# Mutating a nanobody against UPF0102 protein cgR_1859

The target is UPF0102 protein cgR_1859 from Corynebacterium glutamicum.

Target sequence: MKTQKQYLGAFGEDVALQQYLDDQATLLDRNVRYSCGELDLIVRLASGVVVFVEVKTRRGSAFDSAAAVNNQKMLRMRRAAALWLEGKPYTPIRFDVVAIVLDPHTGRPGITVYEDVEHGAR

Starting nanobody, numbered sequentially rather than by an antibody scheme: EVQLVESGGGLVQTGGSLRLSCTASGSTSSIFIMGWYRQVPGTQYELVAGITKLGSTNYEDSVKGRFTISRDNAKNTLYLQMNSLKPEDTGMYYCAGLSIRGSGQSWGQGTQVTVSS

The two are predicted to dock like this:
């Protein structure tokens, strides 16, 4: 089970990353893991804002892969982000969720970005 | 502006192996995802395996563990190693390239794979 889900997740993360790169962001880090939490992607936008990105990938219906990042997941992401930021210069930060829905027959990705989910972005 | 040329199809016995190749030429810098698709006549195309420019893969469940997709970005070439072939793998196999944004897919003309009992 994990092997199949891991492959799909990594594929979706590549798609999400390229979406940010196409908008002139740069990759700072990816697949950062701490005991307290993990971060899928870390990018810097052209504006200078550092974005911590959670990528959710599914085949089929878009509605089941939505921005459902529960409070526990957000807490783990914030803890991981704090560790990643230790010793680095101050920078504005943001947390995004990217939902990737792959067409089950063609594999074509549908991409939805939920920006700034920590501060009630809708 | 992208041309895709497949090769490597053929007739093989159950349990055999084939290696498909697809070479892309033209305006290839916009291709982020490449994939192999197959069709049995009268059915929809289905993705067999896909690979991003960054190397992540996605496989149809029925081929996982038997097929391996790879790409050589420097040569703009996509490969599909097909092992442990079964009669249900029979079909026309197409190479396709996708960008994340915008326009349509580019498709090859296909290569036939036939797996006999």

Every structure and binding outcome here is a computer prediction, and none has been measured.

## Trial 1

Would T52Y be expected to raise or lower the starting nanobody's binding? Lower it sharply, most likely. In the nanobody's CDR2, T52 rests against target F11 and D14 and hydrogen-bonds to D14. With tyrosine there, no reliable complex emerges. The ring is probably too bulky for a spot so close to the target helix.

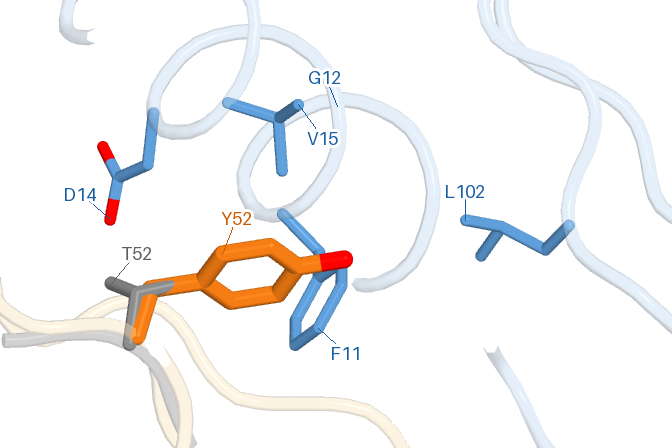
T52Y overlaid on the earlier pose near target F11 and D14, with the old side chain gray, the new one orange and target residues blue. Here and below, any dashes link polar atoms that lie close in one sampled model; the text follows the consensus of the predictions, so the two can differ.

## Trial 2

Is complex formation favored or disfavored by L54H, S56L and N58Y together? Strongly disfavored, in the prediction. Within CDR2, L54 leans on target D14, S56 hydrogen-bonds to D14 and the backbone of target A10, and N58 touches target F11 while bonding to target R59. The variant has no dependable pose. Leucine cannot supply serine's hydroxyl, but any of the mutations could be responsible.

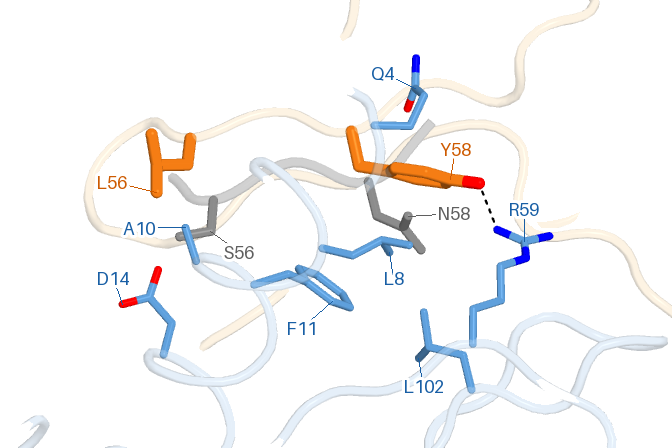
S56L and N58Y near target A10, F11, D14 and R59.

## Trial 3

Does the I33M, S56N, R101Y variant hold the target more tightly? Seemingly not; its predicted grip loosens greatly. I33 in CDR1 lies against target F11 and P109, while R101 in CDR3 forms a salt bridge with target D23. Tyrosine removes that charge, and asparagine alters the hydrogen-bonding side chain at 56. The variant's placement is uncertain, and the effects cannot be separated.

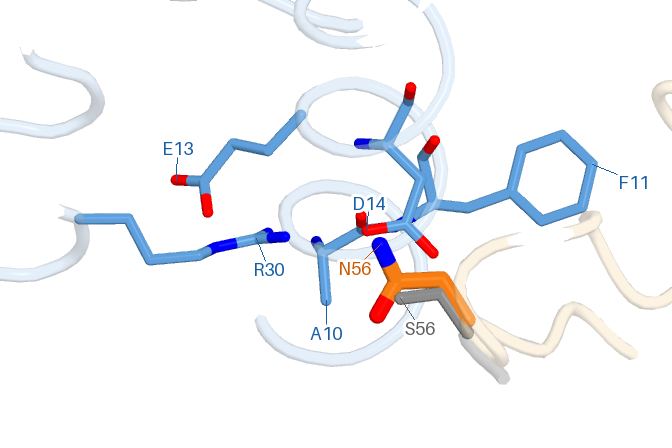
S56N overlaid on the earlier pose near target A10, F11 and D14.

## Trial 4

G55F: keep or toss, binding-wise? Either; predicted binding hardly moves, and the running best retains glycine. This CDR2 position only grazes target D14 with either residue, so the added ring apparently finds little to rest on.

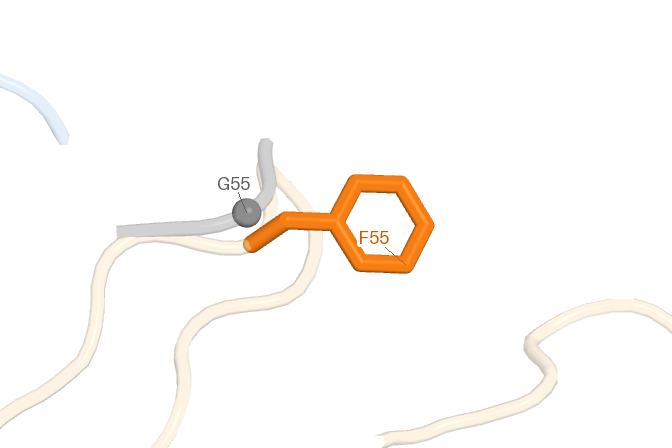
G55F, with no target residue close enough to be drawn.

## Trial 5

Would dropping F32L from the panel mean missing a better binder? No; predicted binding declines steeply. F32 in CDR1 spreads its ring over target D14, V15 and Q18, whereas the leucine variant cannot be placed with confidence. Leucine is also hydrophobic, but may lack the reach to cover this stretch of helix.

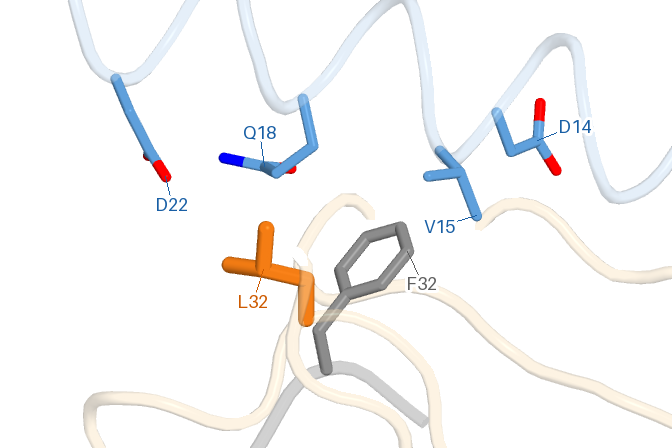
F32L near target D14, V15, Q18 and D22.

## Trial 6

For binding, is S56R an upgrade or a downgrade? A large predicted downgrade. S56 nestles against target A10, F11 and D14, bonding to D14 through both its backbone and its side chain. Arginine could in principle pair with that aspartate, yet no convincing complex appears. A close fit probably matters more here than opposite charge.

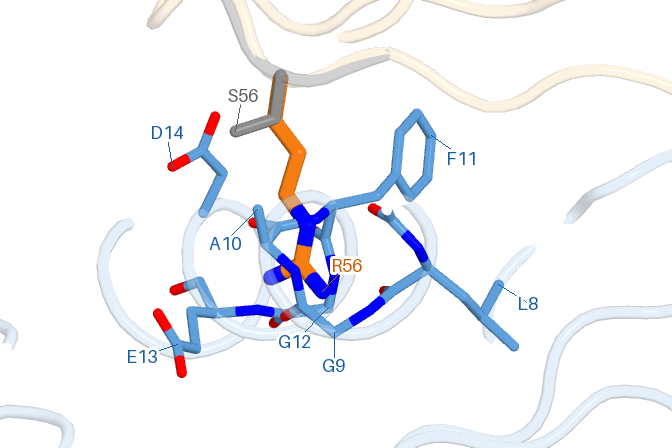
S56R overlaid on the earlier pose near target A10, F11, E13 and D14.

## Trial 7

Relative to the running best, would F32Y, I51L and S103D be expected to raise or lower binding? Lower it greatly, most likely. I51 in CDR2 only brushes target F11, and S103 in CDR3 only brushes target R108. F32 has the most contact to lose, which makes the added hydroxyl a suspect, but the variant's pose is too uncertain to tell.

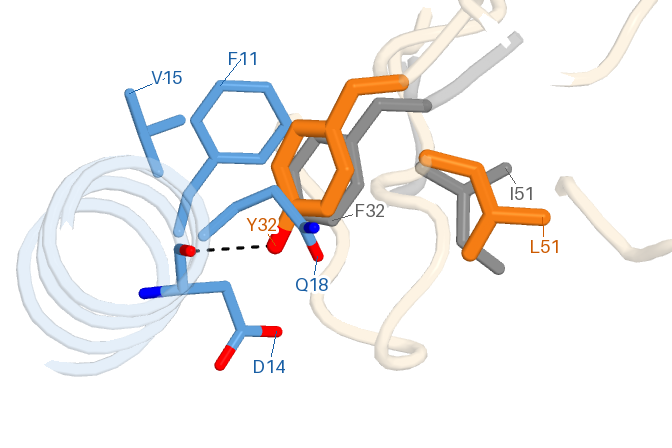
F32Y and I51L near target F11, D14, V15 and Q18.

## Trial 8

Is complex formation favored or disfavored by L98A? Disfavored, by the computation. This CDR3 position scarcely meets target R108 before or after. Elsewhere, nanobody I100 gains contact with target Q19, and framework K64 leaves target Q4. These shifts do not clearly explain the decline; leucine may help support the loop's shape.

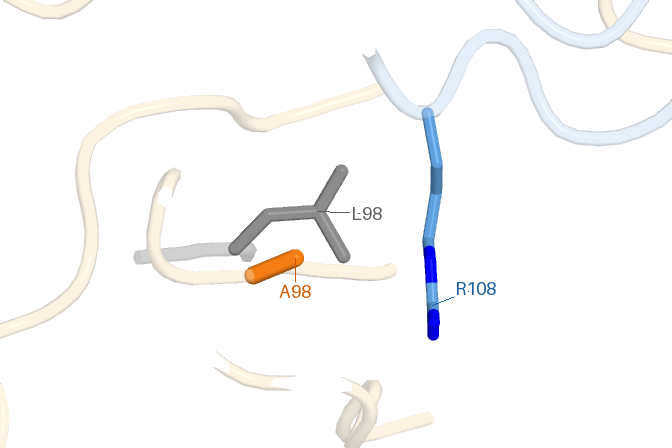
L98A near target R108.

## Trial 9

Does the L54S, L98F, I100L variant hold the target more tightly? Seemingly not; its modelled grip loosens. Serine shrinks the side chain lying on target D14, phenylalanine adds bulk near target R108, and leucine reshapes the CDR3 contact with target V15 and Q18. Without a trustworthy pose, the contacts cannot show which matters.

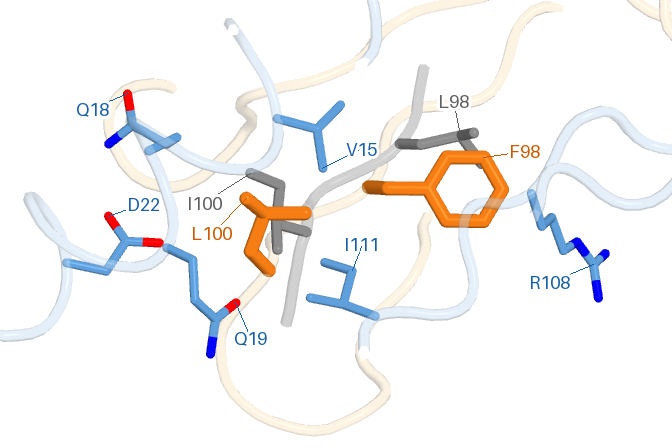
I100L and L98F near target V15, Q18, R108 and I111.

## Trial 10

N58I: keep or toss, binding-wise? Keep; predicted binding improves greatly, and this becomes the running best. Isoleucine preserves the contact with target F11 but gives up asparagine's hydrogen bond to target R59, and nanobody K64 slips off target Q4. A compact hydrophobic side chain probably suits the F11 ring better than a polar amide, which is costly to strip of water.

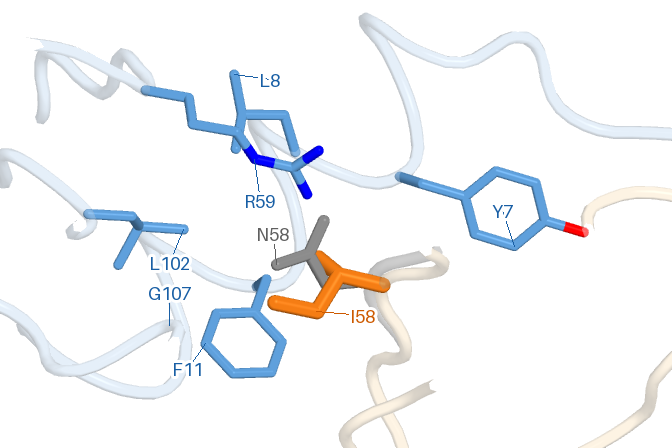
N58I near target L8, F11, R59 and L102.

## Trial 11

Would dropping the T52S, I58V, G102E variant mean missing a better binder? No; predicted binding falls far below the running best. S52 keeps its hydrogen bond to target D14 but no longer presses against it, and nanobody S56 loses its bond to the target's A10 backbone. V58 touches target L8 as well as F11, while E102 in CDR3 bonds through its backbone to target R108. Trimming two CDR2 side chains may loosen the fit more than the new contacts repay, though no mutation is isolated.

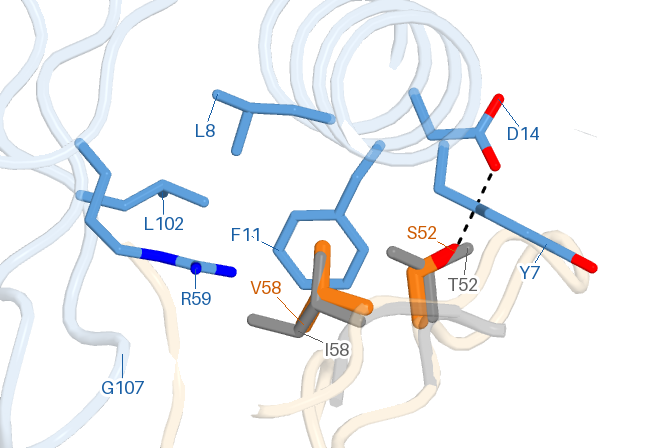
I58V and T52S near target L8, F11 and D14.

## Trial 12

Is the L54F, I100L, Q105N variant an upgrade or a downgrade? A predicted upgrade, and all three mutations join the running best. F54 extends beyond target D14 to L17. L100 covers target V15, Q18 and I111 as isoleucine did, while N105 in CDR3 draws back from target R108. Nanobody K53 and K64 gain hydrogen bonds to target Q18 and Q4, respectively. Broader coverage of the helix may help, but the credit belongs to the set.

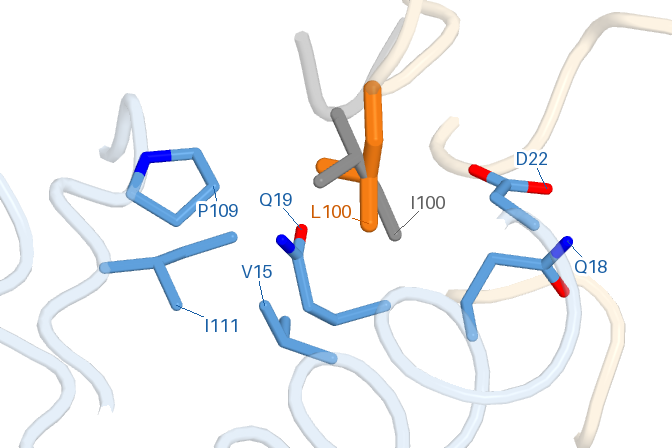
I100L near target V15, Q18 and I111.

## Trial 13

Would F54M be expected to raise or lower binding? Neither; it would likely stay similar, so F54 remains. Methionine keeps the contacts with target D14 and L17 and adds Q18, while nanobody K53 loses its bond to Q18. A long, flexible hydrophobic side chain apparently serves about as well as a ring here.

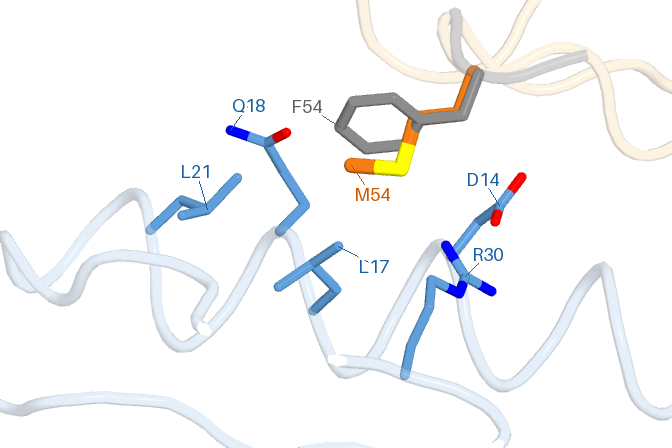
F54M near target D14, L17, Q18 and L21.

## Trial 14

Is complex formation favored or disfavored by T57A? Favored, in the prediction, and alanine enters the running best. This CDR2 residue only skims target Y7 and F11 in either form, but its neighbors gain. Nanobody I58 reaches target L8, and nanobody Y59 settles against target Y7 and bonds through its backbone to target Q4, although K64 loses its own bond to Q4. The benefit is probably indirect, with the smaller residue letting this segment seat better.

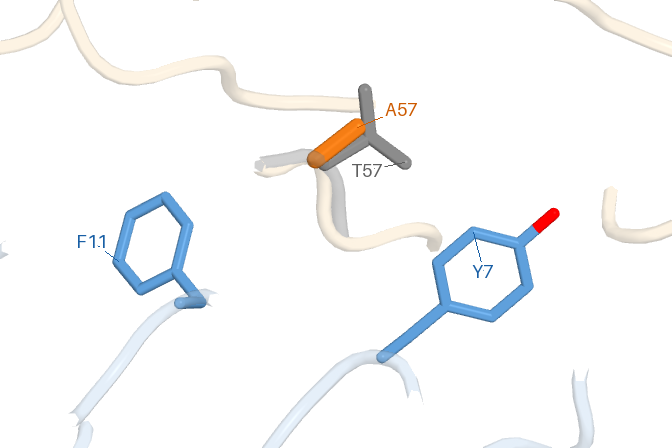
T57A near target Y7 and F11.

## Trial 15

Does the K53V, F54Y, S56T variant hold the target more tightly? Seemingly not; its computed grip weakens. V53 lacks lysine's hydrogen bond to target Q18. Y54 bonds to Q18 instead, but loses contact with target L21. T56 keeps the side-chain bond to target D14, yet both its backbone bond to D14 and the bond to target A10 disappear. Nanobody Y59 and K64 also lift off target Y7. Any of these losses could contribute.

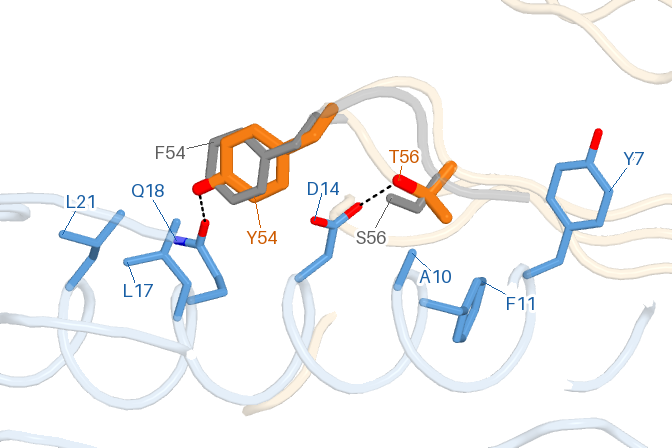
S56T and F54Y near target A10, D14, Q18 and L21.

## Trial 16

G50E, T52S and L98I: keep or toss, binding-wise? Toss; predicted binding worsens. E50 fills space against target F11 and G107, where glycine made little contact. S52 retains threonine's contacts, and I98 touches target G107 as well as R108. However, framework E46 and L47 lose their hydrogen bonds to target H105. The added bulk may displace that target loop, though the mutations are only tested together.

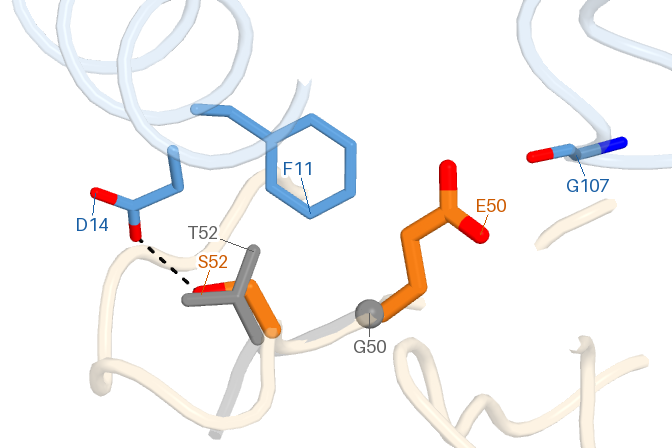
T52S and G50E near target F11, D14 and G107.

## Trial 17

Would dropping the I33Q, S56R, L98R variant mean missing a better binder? No; predicted binding drops sharply, and the nanobody docks differently. Q33 trades target P109 for Y7 while still touching F11. R56 abandons target D14 for a salt bridge with target E13, and R98 moves from target R108 to F11. R56 and R98 also lie near the like charges of target R30 and R59, respectively. Repulsion and the lost D14 bonds plausibly outweigh the new pairing.

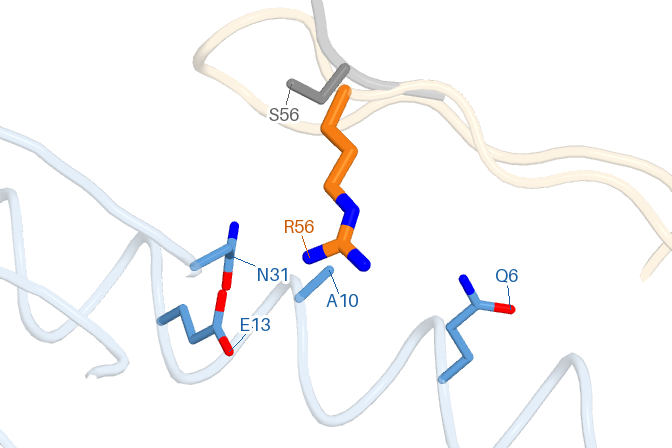
S56R near target A10 and E13, with the old binder overlaid on the new pose.

## Trial 18

For binding, is S56M an upgrade or a downgrade? A predicted downgrade. Methionine rests on target A10 and D14 and preserves the backbone bond to D14. It loses serine's side-chain bond to D14, the bond to A10 and the contact with target F11. Together with the other substitutions here, this suggests that both serine's small size and its hydroxyl matter.

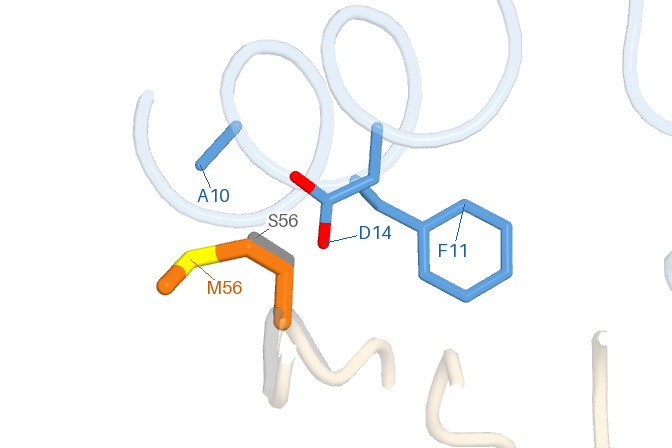
S56M near target A10, F11 and D14.

## Trial 19

Relative to the running best, would F32R be expected to raise or lower binding? Neither; it would likely be about the same, and F32 stays. Arginine gives up target D14 and V15, keeps Q18 and forms a salt bridge with target D22. Nanobody S99 gains a backbone bond to target R108, while K53 loses its bond to Q18. The charge pair may offset the lost packing, something leucine could not offer in the earlier design.

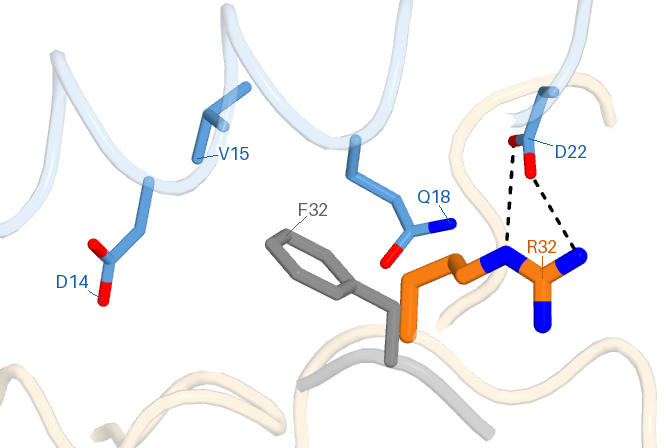
F32R near target D14, V15, Q18 and D22.

## The overall best design

The best design comes from trial 14 and carries L54F, T57A, N58I, I100L and Q105N. It is predicted to bind far better than the start, with a confidently modelled interface.

Final sequence: EVQLVESGGGLVQTGGSLRLSCTASGSTSSIFIMGWYRQVPGTQYELVAGITKFGSAIYEDSVKGRFTISRDNAKNTLYLQMNSLKPEDTGMYYCAGLSLRGSGNSWGQGTQVTVSS

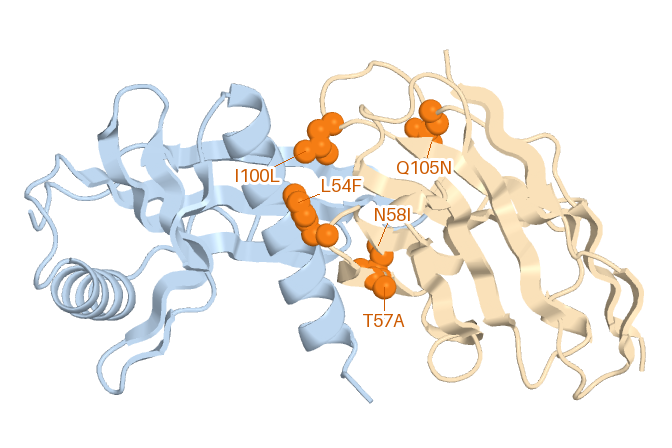
The whole final complex, with the target pale blue, the binder pale orange and side chains that differ from the start as orange spheres.

## What this target wants from a binder

The predictions favor a close fit along the target's N-terminal helix, centered on F11 and D14. The nanobody's small hydroxyl residues T52 and S56 hydrogen-bond to D14, while its hydrophobic I33 and I58 meet F11. Isoleucine at 58 gives the largest predicted gain from a single mutation, and alanine at neighboring 57 also helps.

Farther along the helix, the predictions favor hydrophobic cover: phenylalanine or methionine at nanobody 54 by target L17, leucine at 100 by target V15 and I111, and phenylalanine at 32, where arginine reaching target D22 does about as well. The best design also pairs K53 with target Q18 and R101 with target D23. Its framework residues Y37, E46 and L47 hold the target's H105–T106 loop, and Y59, D61 and K64 hold the helix near target Q4 and Y7.

The predictions argue against bulk at nanobody 52 or 56, leucine at 32 and alanine at 98. Combinations that shed the framework bonds to target H105 or put arginines near the target's own also fare worse. Above all, they favor preserving the snug hydrogen bonds around target D14 and building hydrophobic contact beside them.